# Shaping a nanobody against a (2Fe-2S)-binding protein

Our target was a (2Fe-2S)-binding protein from a Gracilibacteria bacterium.

Target sequence: MTQLRIENNKGELIKEVPIDVGRVLLSQLESHDIEIPNACRTGMCAACMCKIVSGSEHVIKNLRGEPAFPLGEDEVMTCIAGVKETDETIVLQTLYE

Starting nanobody sequence: QVQLVESGGGLVQVGGSLRLSCVVSGSVSIIFRMGWYRQAPGKRREMVADIFLFDFIAYAGSVKGRFTISRDNAKKTSYLQMNNVKPEDTGVYYCRLTSYSDYWGQGTQVTVSS

Modelled complex:
């Protein structure tokens, strides 16, 4: 389990949750009652995109497919991304709220 | 042969307004993102605003409520309306277009003076 801190786009805490490795972030966030916008769920659109504030080295951006376009270093599409096992907390911010 | 040309930069007084334009020339396939980024002296280039596919729009927290990004698909142009500008908004503003590759303009200087 890896700890994930999710914040709104102003840096205010929404929730801290445990995340399993090997499963995509979007479905796990939904299981914790965290709503992330989504449409395609295949890495083609940016509806599920979040900003990585810290812990980017522990993020797998292509766990279940490839982004359709180049991502910046701090960008992640939660519908196709996962995490590595780590004791460090990964911090993401929502993009649109 | 894709080119992005910014215009509309210049000197603006604190609290004033400025509108930047970015015209895309050449053939580009699907557009996943059109955006505006800025770089102040001694700082890294940062996102100001992005319009993504299906019109998802993101703003940097420091500009939300003051700046508005828009686009005109027929003219292949994006706009950044900058209202209530602050000294911290000073920098070089770059247009970005993301298709299957990233394209950047050469930048336009915005200087906010008191």
């Amino acid at each position: 389990m890896t700890q994930l801190r999710i914040e709104n786009n102003k840096g205010e805490l929404i929730k801290e949750v445990p995340i399993d490795v090997g499963r995509v972030l979007l479905s796990q966030l939904e299981s914790h009652d965290i709503e992330i916008p989504n449409a395609c769920r295949t890495g083609m659109c940016a509806a599920c995109m979040c900003k990585i504030v810290s812990g980017s080295e522990h993020v797998i951006k292509n766990l279940r497919g490839e982004p359709a376009f180049p991502l910046g270093e701090d960008e992640v599409m939660t519908c196709i991304a996962g995490v590595k096992e780590t004791d460090e907390t990964i911090v993401l911010q929502t993009l649109y709220e | 042969q894709v080119q992005l040309v910014e215009s509309g930069g210049g000197l603006v007084q604190v609290g004033g307004s400025l509108r930047l334009s970015c015209v895309v020339s050449g053939s580009v396939s699907i557009i996943f993102r059109m955006g505006w980024y800025r770089q102040a002296p001694g700082k890294r280039r940062e996102m100001v605003a992005d319009i993504f596919l299906f019109d998802f729009i993101a703003y940097a927290g420091s500009v939300k409520g003051r700046f508005t990004i828009s686009r005109d698909n027929a003219k292949k142009t994006s706009y950044l309306q900058m209202n209530n500008v602050k000294p911290e908004d000073t920098g070089v503003y770059y247009c970005r277009l993301t298709s299957y590759s990233d394209y950047w303009g050469q930048g336009t200087q915005v200087t906010v003076s008191s």

All the structures and binding effects that follow were computed rather than measured.

## 1. Position 98

We began in the binder's CDR3, with T to V at position 98, where the threonine rested against target F69. The mutant was a poorer predicted binder, so the starting design remained the parent sequence. Valine still met F69. It is about the size of threonine but has a methyl in place of the hydroxyl, so this spot may have preferred some polarity.

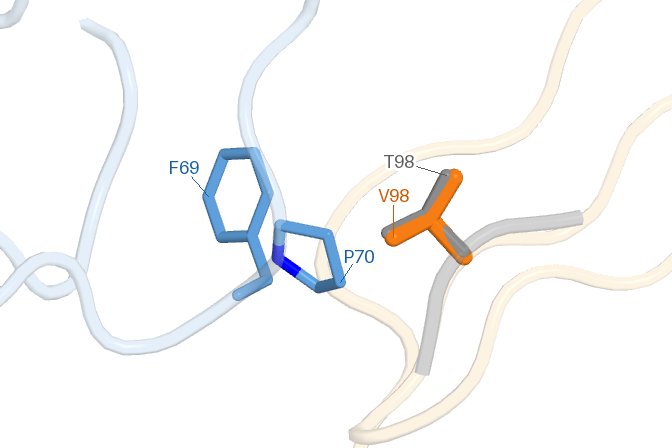
T to V at position 98 near target F69 and P70, with the old side chain gray, the new one orange and target residues blue. Here and below, any dashes link polar atoms that lie close in one sampled model; only those that persist from model to model count as bonds in the text.

## 2. Positions 99 and 102

Staying in CDR3, the next mutant combined S to R at position 99 with D to Y at position 102. The serine had grazed target F69 and P70, the aspartate only P70. Predicted binding was greatly reduced, and both substitutions were dropped. The complex could not be modelled reliably, so we can only suspect that the added bulk or the shift in charge was to blame.

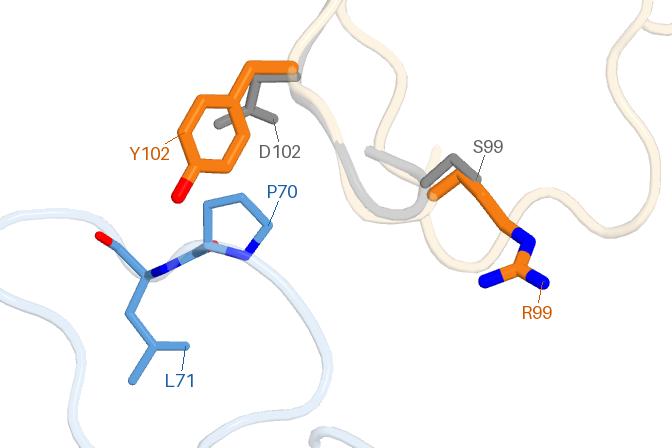
S to R at position 99 and D to Y at position 102, laid onto the parent's pose near target P70 and L71.

## 3. Position 52

Over in CDR2 came F to Y at position 52. This phenylalanine sat among target A46, M49, F69, L95 and Y96. The calculation disfavored the mutant, and phenylalanine stayed. Tyrosine held on to A46 and Y96 but lost M49, F69 and L95. Burying a hydroxyl without a partner is costly, which may explain why the ring sat less well in this hydrophobic pocket.

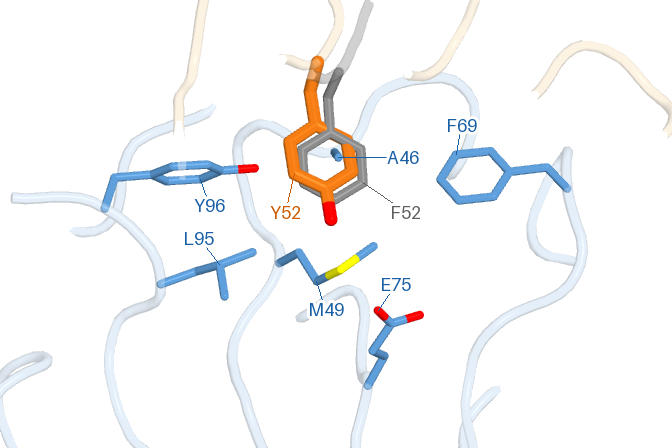
F to Y at position 52 among target A46, M49, F69, E75, L95 and Y96.

## 4. Positions 54 and 100

Here F to L at position 54, in CDR2, came with Y to T at position 100, in CDR3. The phenylalanine had leaned on target C45, while the tyrosine skimmed target A68 and P70. This mutant was a better predicted binder and became the parent sequence. Leucine kept the C45 contact, threonine brushed only P70, and binder F32 now reached target M44. Trimming the rings perhaps let the loops settle, though neither substitution could be credited alone.

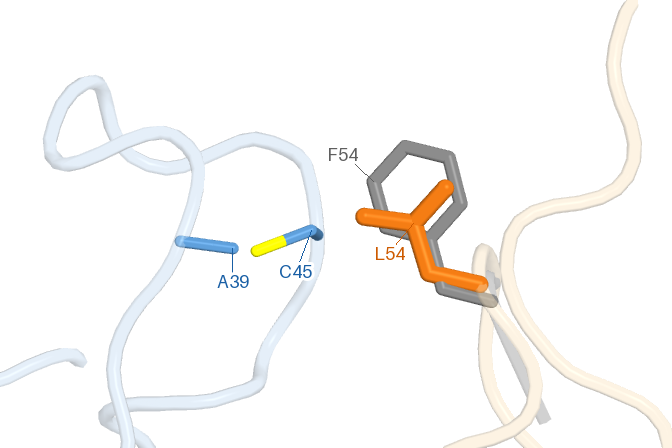
F to L at position 54 beside target A39 and C45.

## 5. Positions 32 and 53

Next we had F to Y at position 32, in CDR1, and L to I at position 53, in CDR2. The ring had covered target M44, A68 and F69, and the leucine also met M44. Predicted binding was improved, and both were carried forward. Tyrosine kept the ring's partners, while isoleucine lay against target C45 instead of M44. The gain could have come from isoleucine's different branching, tyrosine's hydroxyl or both.

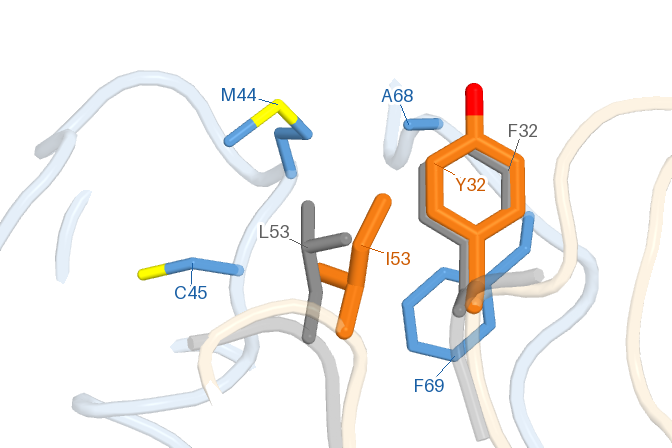
F to Y at position 32 and L to I at position 53, with target M44, C45, A68 and F69.

## 6. Positions 32 and 102

What about Y to V at position 32, together with D to M at position 102? The tyrosine lay across target M44, A68 and F69, and the aspartate just reached target P70. The calculation strongly disfavored this pair, and the parent sequence stood. There was no trustworthy model of the complex to inspect. Valine was plausibly too short to replace the ring, but the methionine may also have contributed.

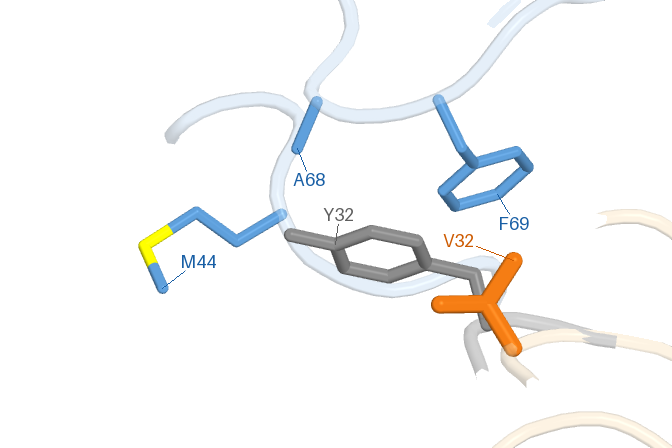
Y to V at position 32 near target M44, A68 and F69.

## 7. Position 98

We returned to the threonine against target F69, this time with T to S at position 98. The mutant was expected to be a stronger binder, and serine joined the parent sequence. It still touched F69, so the contacts alone did not explain the gain. Recall, though, that valine removed the hydroxyl, whereas serine kept it and shed a methyl. Together they suggested a preference for a small, polar side chain.

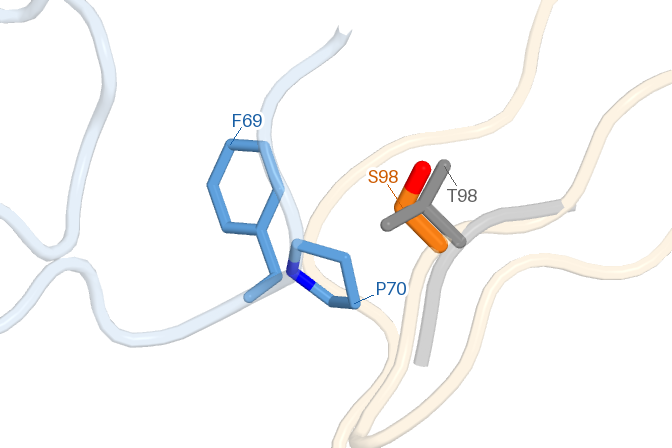
T to S at position 98 beside target F69 and P70.

## 8. Positions 32 and 102

This mutant carried Y to N at position 32 and D to N at position 102. The ring had spanned target M44, A68 and F69, with the aspartate at the edge of target P70. Predicted binding was reduced, and neither was kept. Binder N32 retained only F69, while N102 still grazed P70. Lost hydrophobic coverage seemed the likely cause, although removing the charge at 102 could also have mattered.

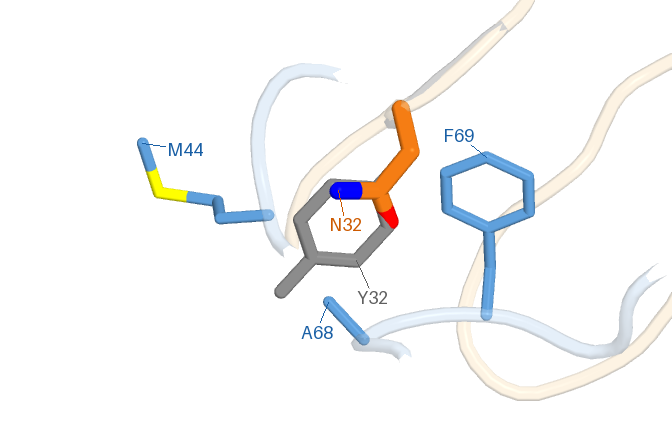
Y to N at position 32 with target M44, A68 and F69.

## 9. Positions 59 and 100

At the margins of the interface came Y to N at position 59, in CDR2, and T to W at position 100, in CDR3. The old residues had lightly touched target N9 and P70, respectively. The result was a much poorer predicted binder, which was set aside. Asparagine made no consistent contact, and tryptophan, for all its size, only skimmed target A68 and P70. Such modest contact changes left the large loss unexplained.

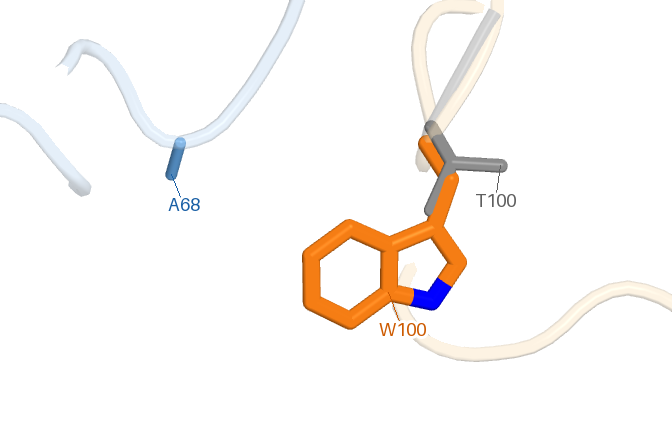
T to W at position 100 near target A68.

## 10. Positions 52 and 98

Then we had F to L at position 52 with S to I at position 98. The phenylalanine occupied the pocket of target A46, M49, F69, L95 and Y96, and the serine also met F69. Predicted binding was sharply reduced, so the parent sequence was retained. Leucine reached only A46 and Y96, while isoleucine stayed on F69. Binder R33 and D50 gained hydrogen bonds to target Y96, but binder R96 lost its salt bridge to target E75. An underfilled pocket was one plausible cause, and nonpolar bulk at 98 another.

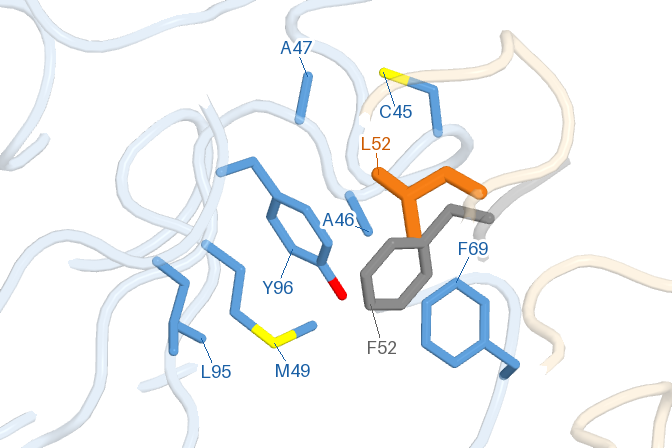
F to L at position 52 among target A46, M49, F69, L95 and Y96.

## 11. Position 32

Y to I at position 32 came alone, replacing the ring that lay over target M44, A68 and F69. This mutant was expected to be a far weaker binder, and tyrosine stayed. Isoleucine touched only F69. In addition, binder F52 lost target L95 and binder F56 lost target A39, although binder K64 and D102 gained contacts. Hydrophobicity was apparently not enough here, and the position probably needed the reach of a broad, flat ring.

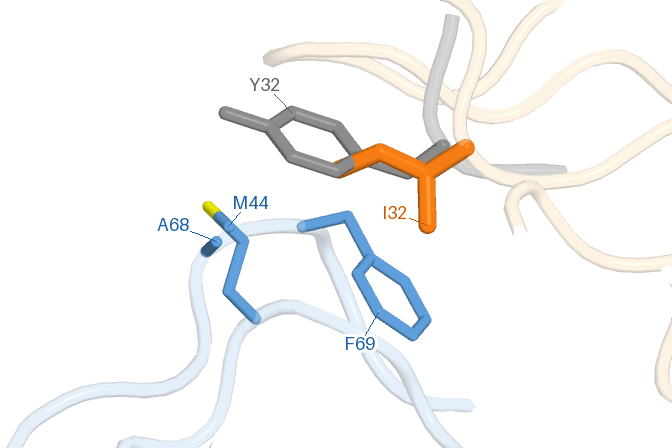
Y to I at position 32 beside target M44, A68 and F69.

## 12. Position 52

Next, F to L at position 52 appeared by itself, removing the ring from among target A46, M49, F69, L95 and Y96. It was heavily disfavored by the calculation and was discarded. Leucine touched target A46, A47 and Y96 but gave up M49, F69 and L95, and binder A58 lost L95 too. This substitution was therefore enough for a large predicted loss without the isoleucine of mutant 10, probably because leucine could not span the pocket.

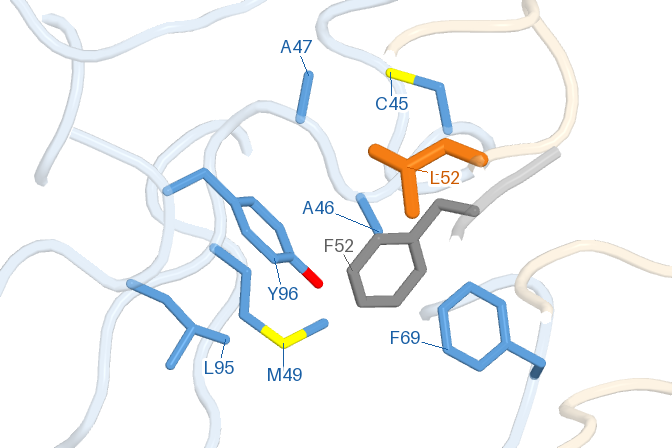
F to L at position 52 with target A46, A47, M49, F69, L95 and Y96.

## 13. Positions 54 and 99

Here L to Y at position 54 was paired with S to G at position 99. The leucine had rested on target C45, and the serine brushed target A68, F69 and P70. The pair made a poorer predicted binder, leaving the parent sequence in place. Tyrosine reached target M44 as well as C45, and glycine kept serine's light contacts. Extra contact was thus no guarantee of a gain. The ring may have fitted awkwardly, or glycine may have loosened CDR3.

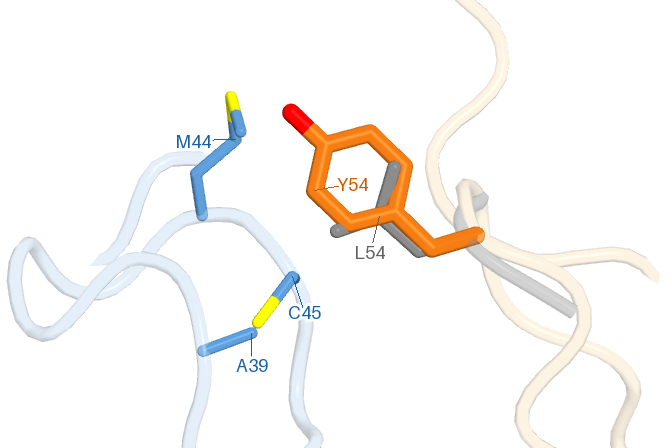
L to Y at position 54 near target A39, M44 and C45.

## 14. Positions 32 and 54

Y to F at position 32 and L to F at position 54 both restored starting residues. The tyrosine had covered target M44, A68 and F69, and the leucine met target C45. Predicted binding was reduced, and neither reversal was adopted. Binder F32 kept the same partners, while F54 added M44. This fitted a preference for leucine over a ring at 54, though the missing hydroxyl at 32 remained another explanation.

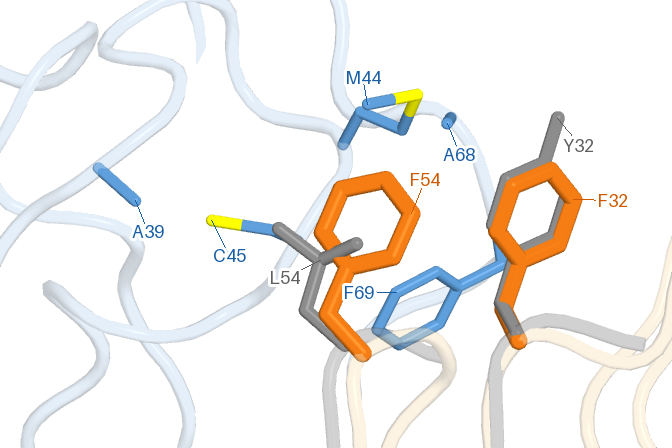
Y to F at position 32 and L to F at position 54, with target A39, M44, C45, A68 and F69.

## 15. Position 101

Back in CDR3, S to G at position 101 replaced a residue in only glancing contact with target P70. The calculation favored this mutant, which became the parent sequence. Glycine itself still only grazed P70, but its neighbor, binder D102, now settled against that proline. Glycine allows backbone angles that other residues resist, and that freedom may have eased the loop into place.

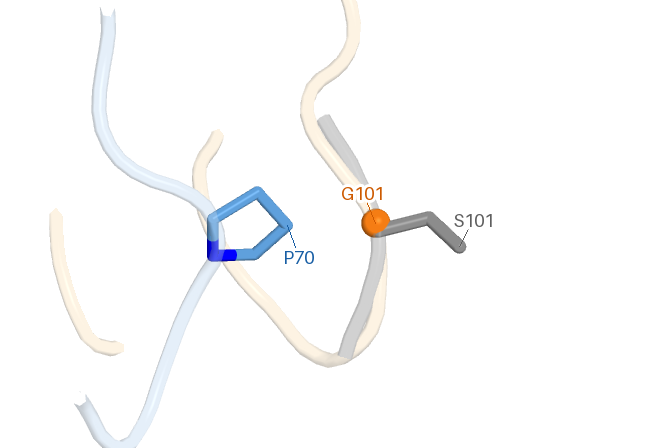
S to G at position 101 beside target P70.

## 16. Positions 54 and 59

In CDR2 we then had L to D at position 54 and Y to N at position 59. The leucine lay on target C45, and the tyrosine by now made a backbone hydrogen bond with target N9. The mutant was expected to be a much weaker binder and was dropped. No dependable pose emerged. A charge in place of a hydrophobic contact could have been costly, but the substitution at 59, shared with mutant 9, was also suspect.

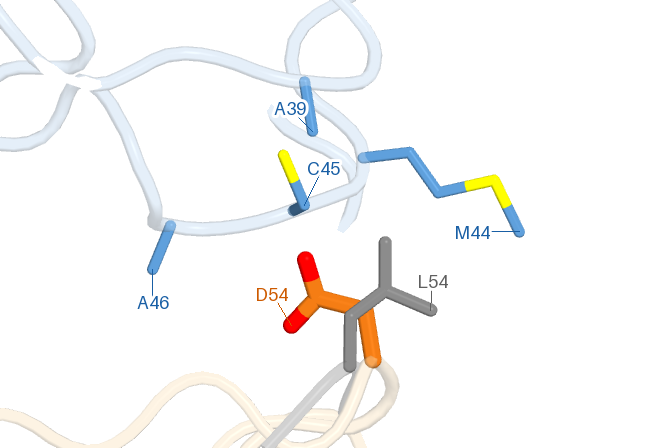
L to D at position 54 near target A39, M44, C45 and A46.

## 17. Positions 56 and 57

This mutant changed CDR2 neighbors, with F to I at position 56 and I to Q at position 57. The phenylalanine had contacted target A39, A47 and Y96, while the isoleucine only skimmed Y96. Predicted binding was greatly reduced, and the parent sequence stood. The new I56 traded A39 for target C45, Q57 still brushed Y96, and binder F52 lost its Y96 contact. The ring at 56 may have helped organize that packing, although its effect was not isolated.

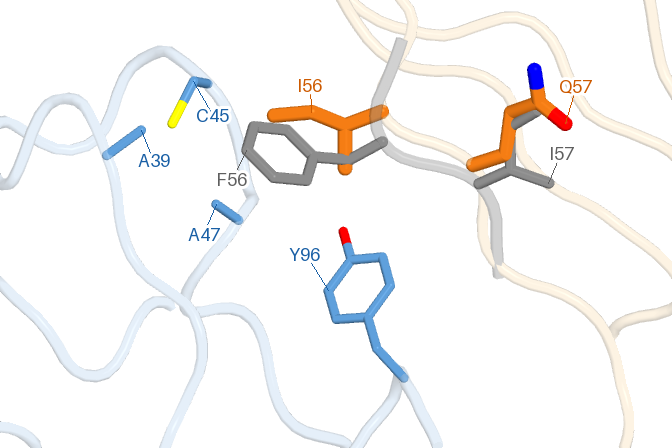
F to I at position 56 and I to Q at position 57, with target A39, C45, A47 and Y96.

## What this target wants from a binder

Mutant 15 was the best design, a far better predicted binder than the start. It had accumulated Y32, I53, L54, S98, T100 and G101.

Final nanobody sequence: QVQLVESGGGLVQVGGSLRLSCVVSGSVSIIYRMGWYRQAPGKRREMVADIFILDFIAYAGSVKGRFTISRDNAKKTSYLQMNNVKPEDTGVYYCRLSSTGDYWGQGTQVTVSS

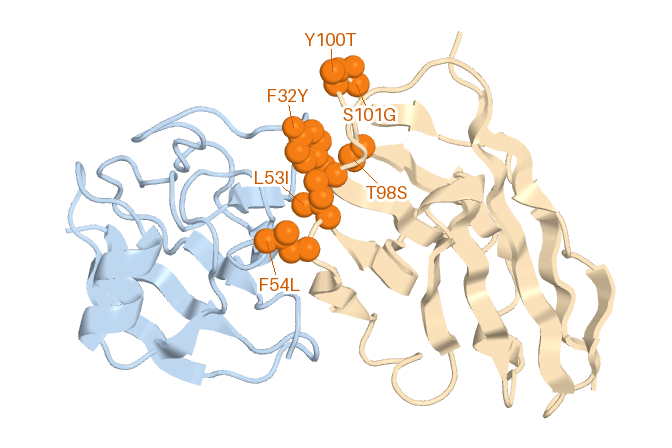
The whole final complex, with the target pale blue, the binder pale orange and side chains that differ from the start as orange spheres.

So what should we take away? The predictions favored an interface carried by aromatic side chains. Binder F52 filled the pocket of target A46, M49, F69, L95 and Y96, binder Y32 spanned target M44, A68 and F69, and binder F56 covered target A39, A47 and Y96. The evidence was firmest at 32 and 52, where substitutions were tested alone.

Around those rings, the favored design placed aliphatic I53 and L54 on target C45, and A58 on target L95 and Y96. Binder R33 and R96 formed salt bridges with target E75, despite the like charge of binder D50 nearby, and binder Y59 made a backbone hydrogen bond with target N9. Facing target F69 and P70, the calculation preferred small CDR3 residues, notably serine at 98 and glycine at 101.

The predictions argued against losing the ring at 32, against leucine or tyrosine at 52, and against valine at 98. Less certainly, because the substitutions came in pairs, they also disfavored a ring or a negative charge at 54, losing the rings at 56 and 59, and bulky residues at 99, 100 and 102.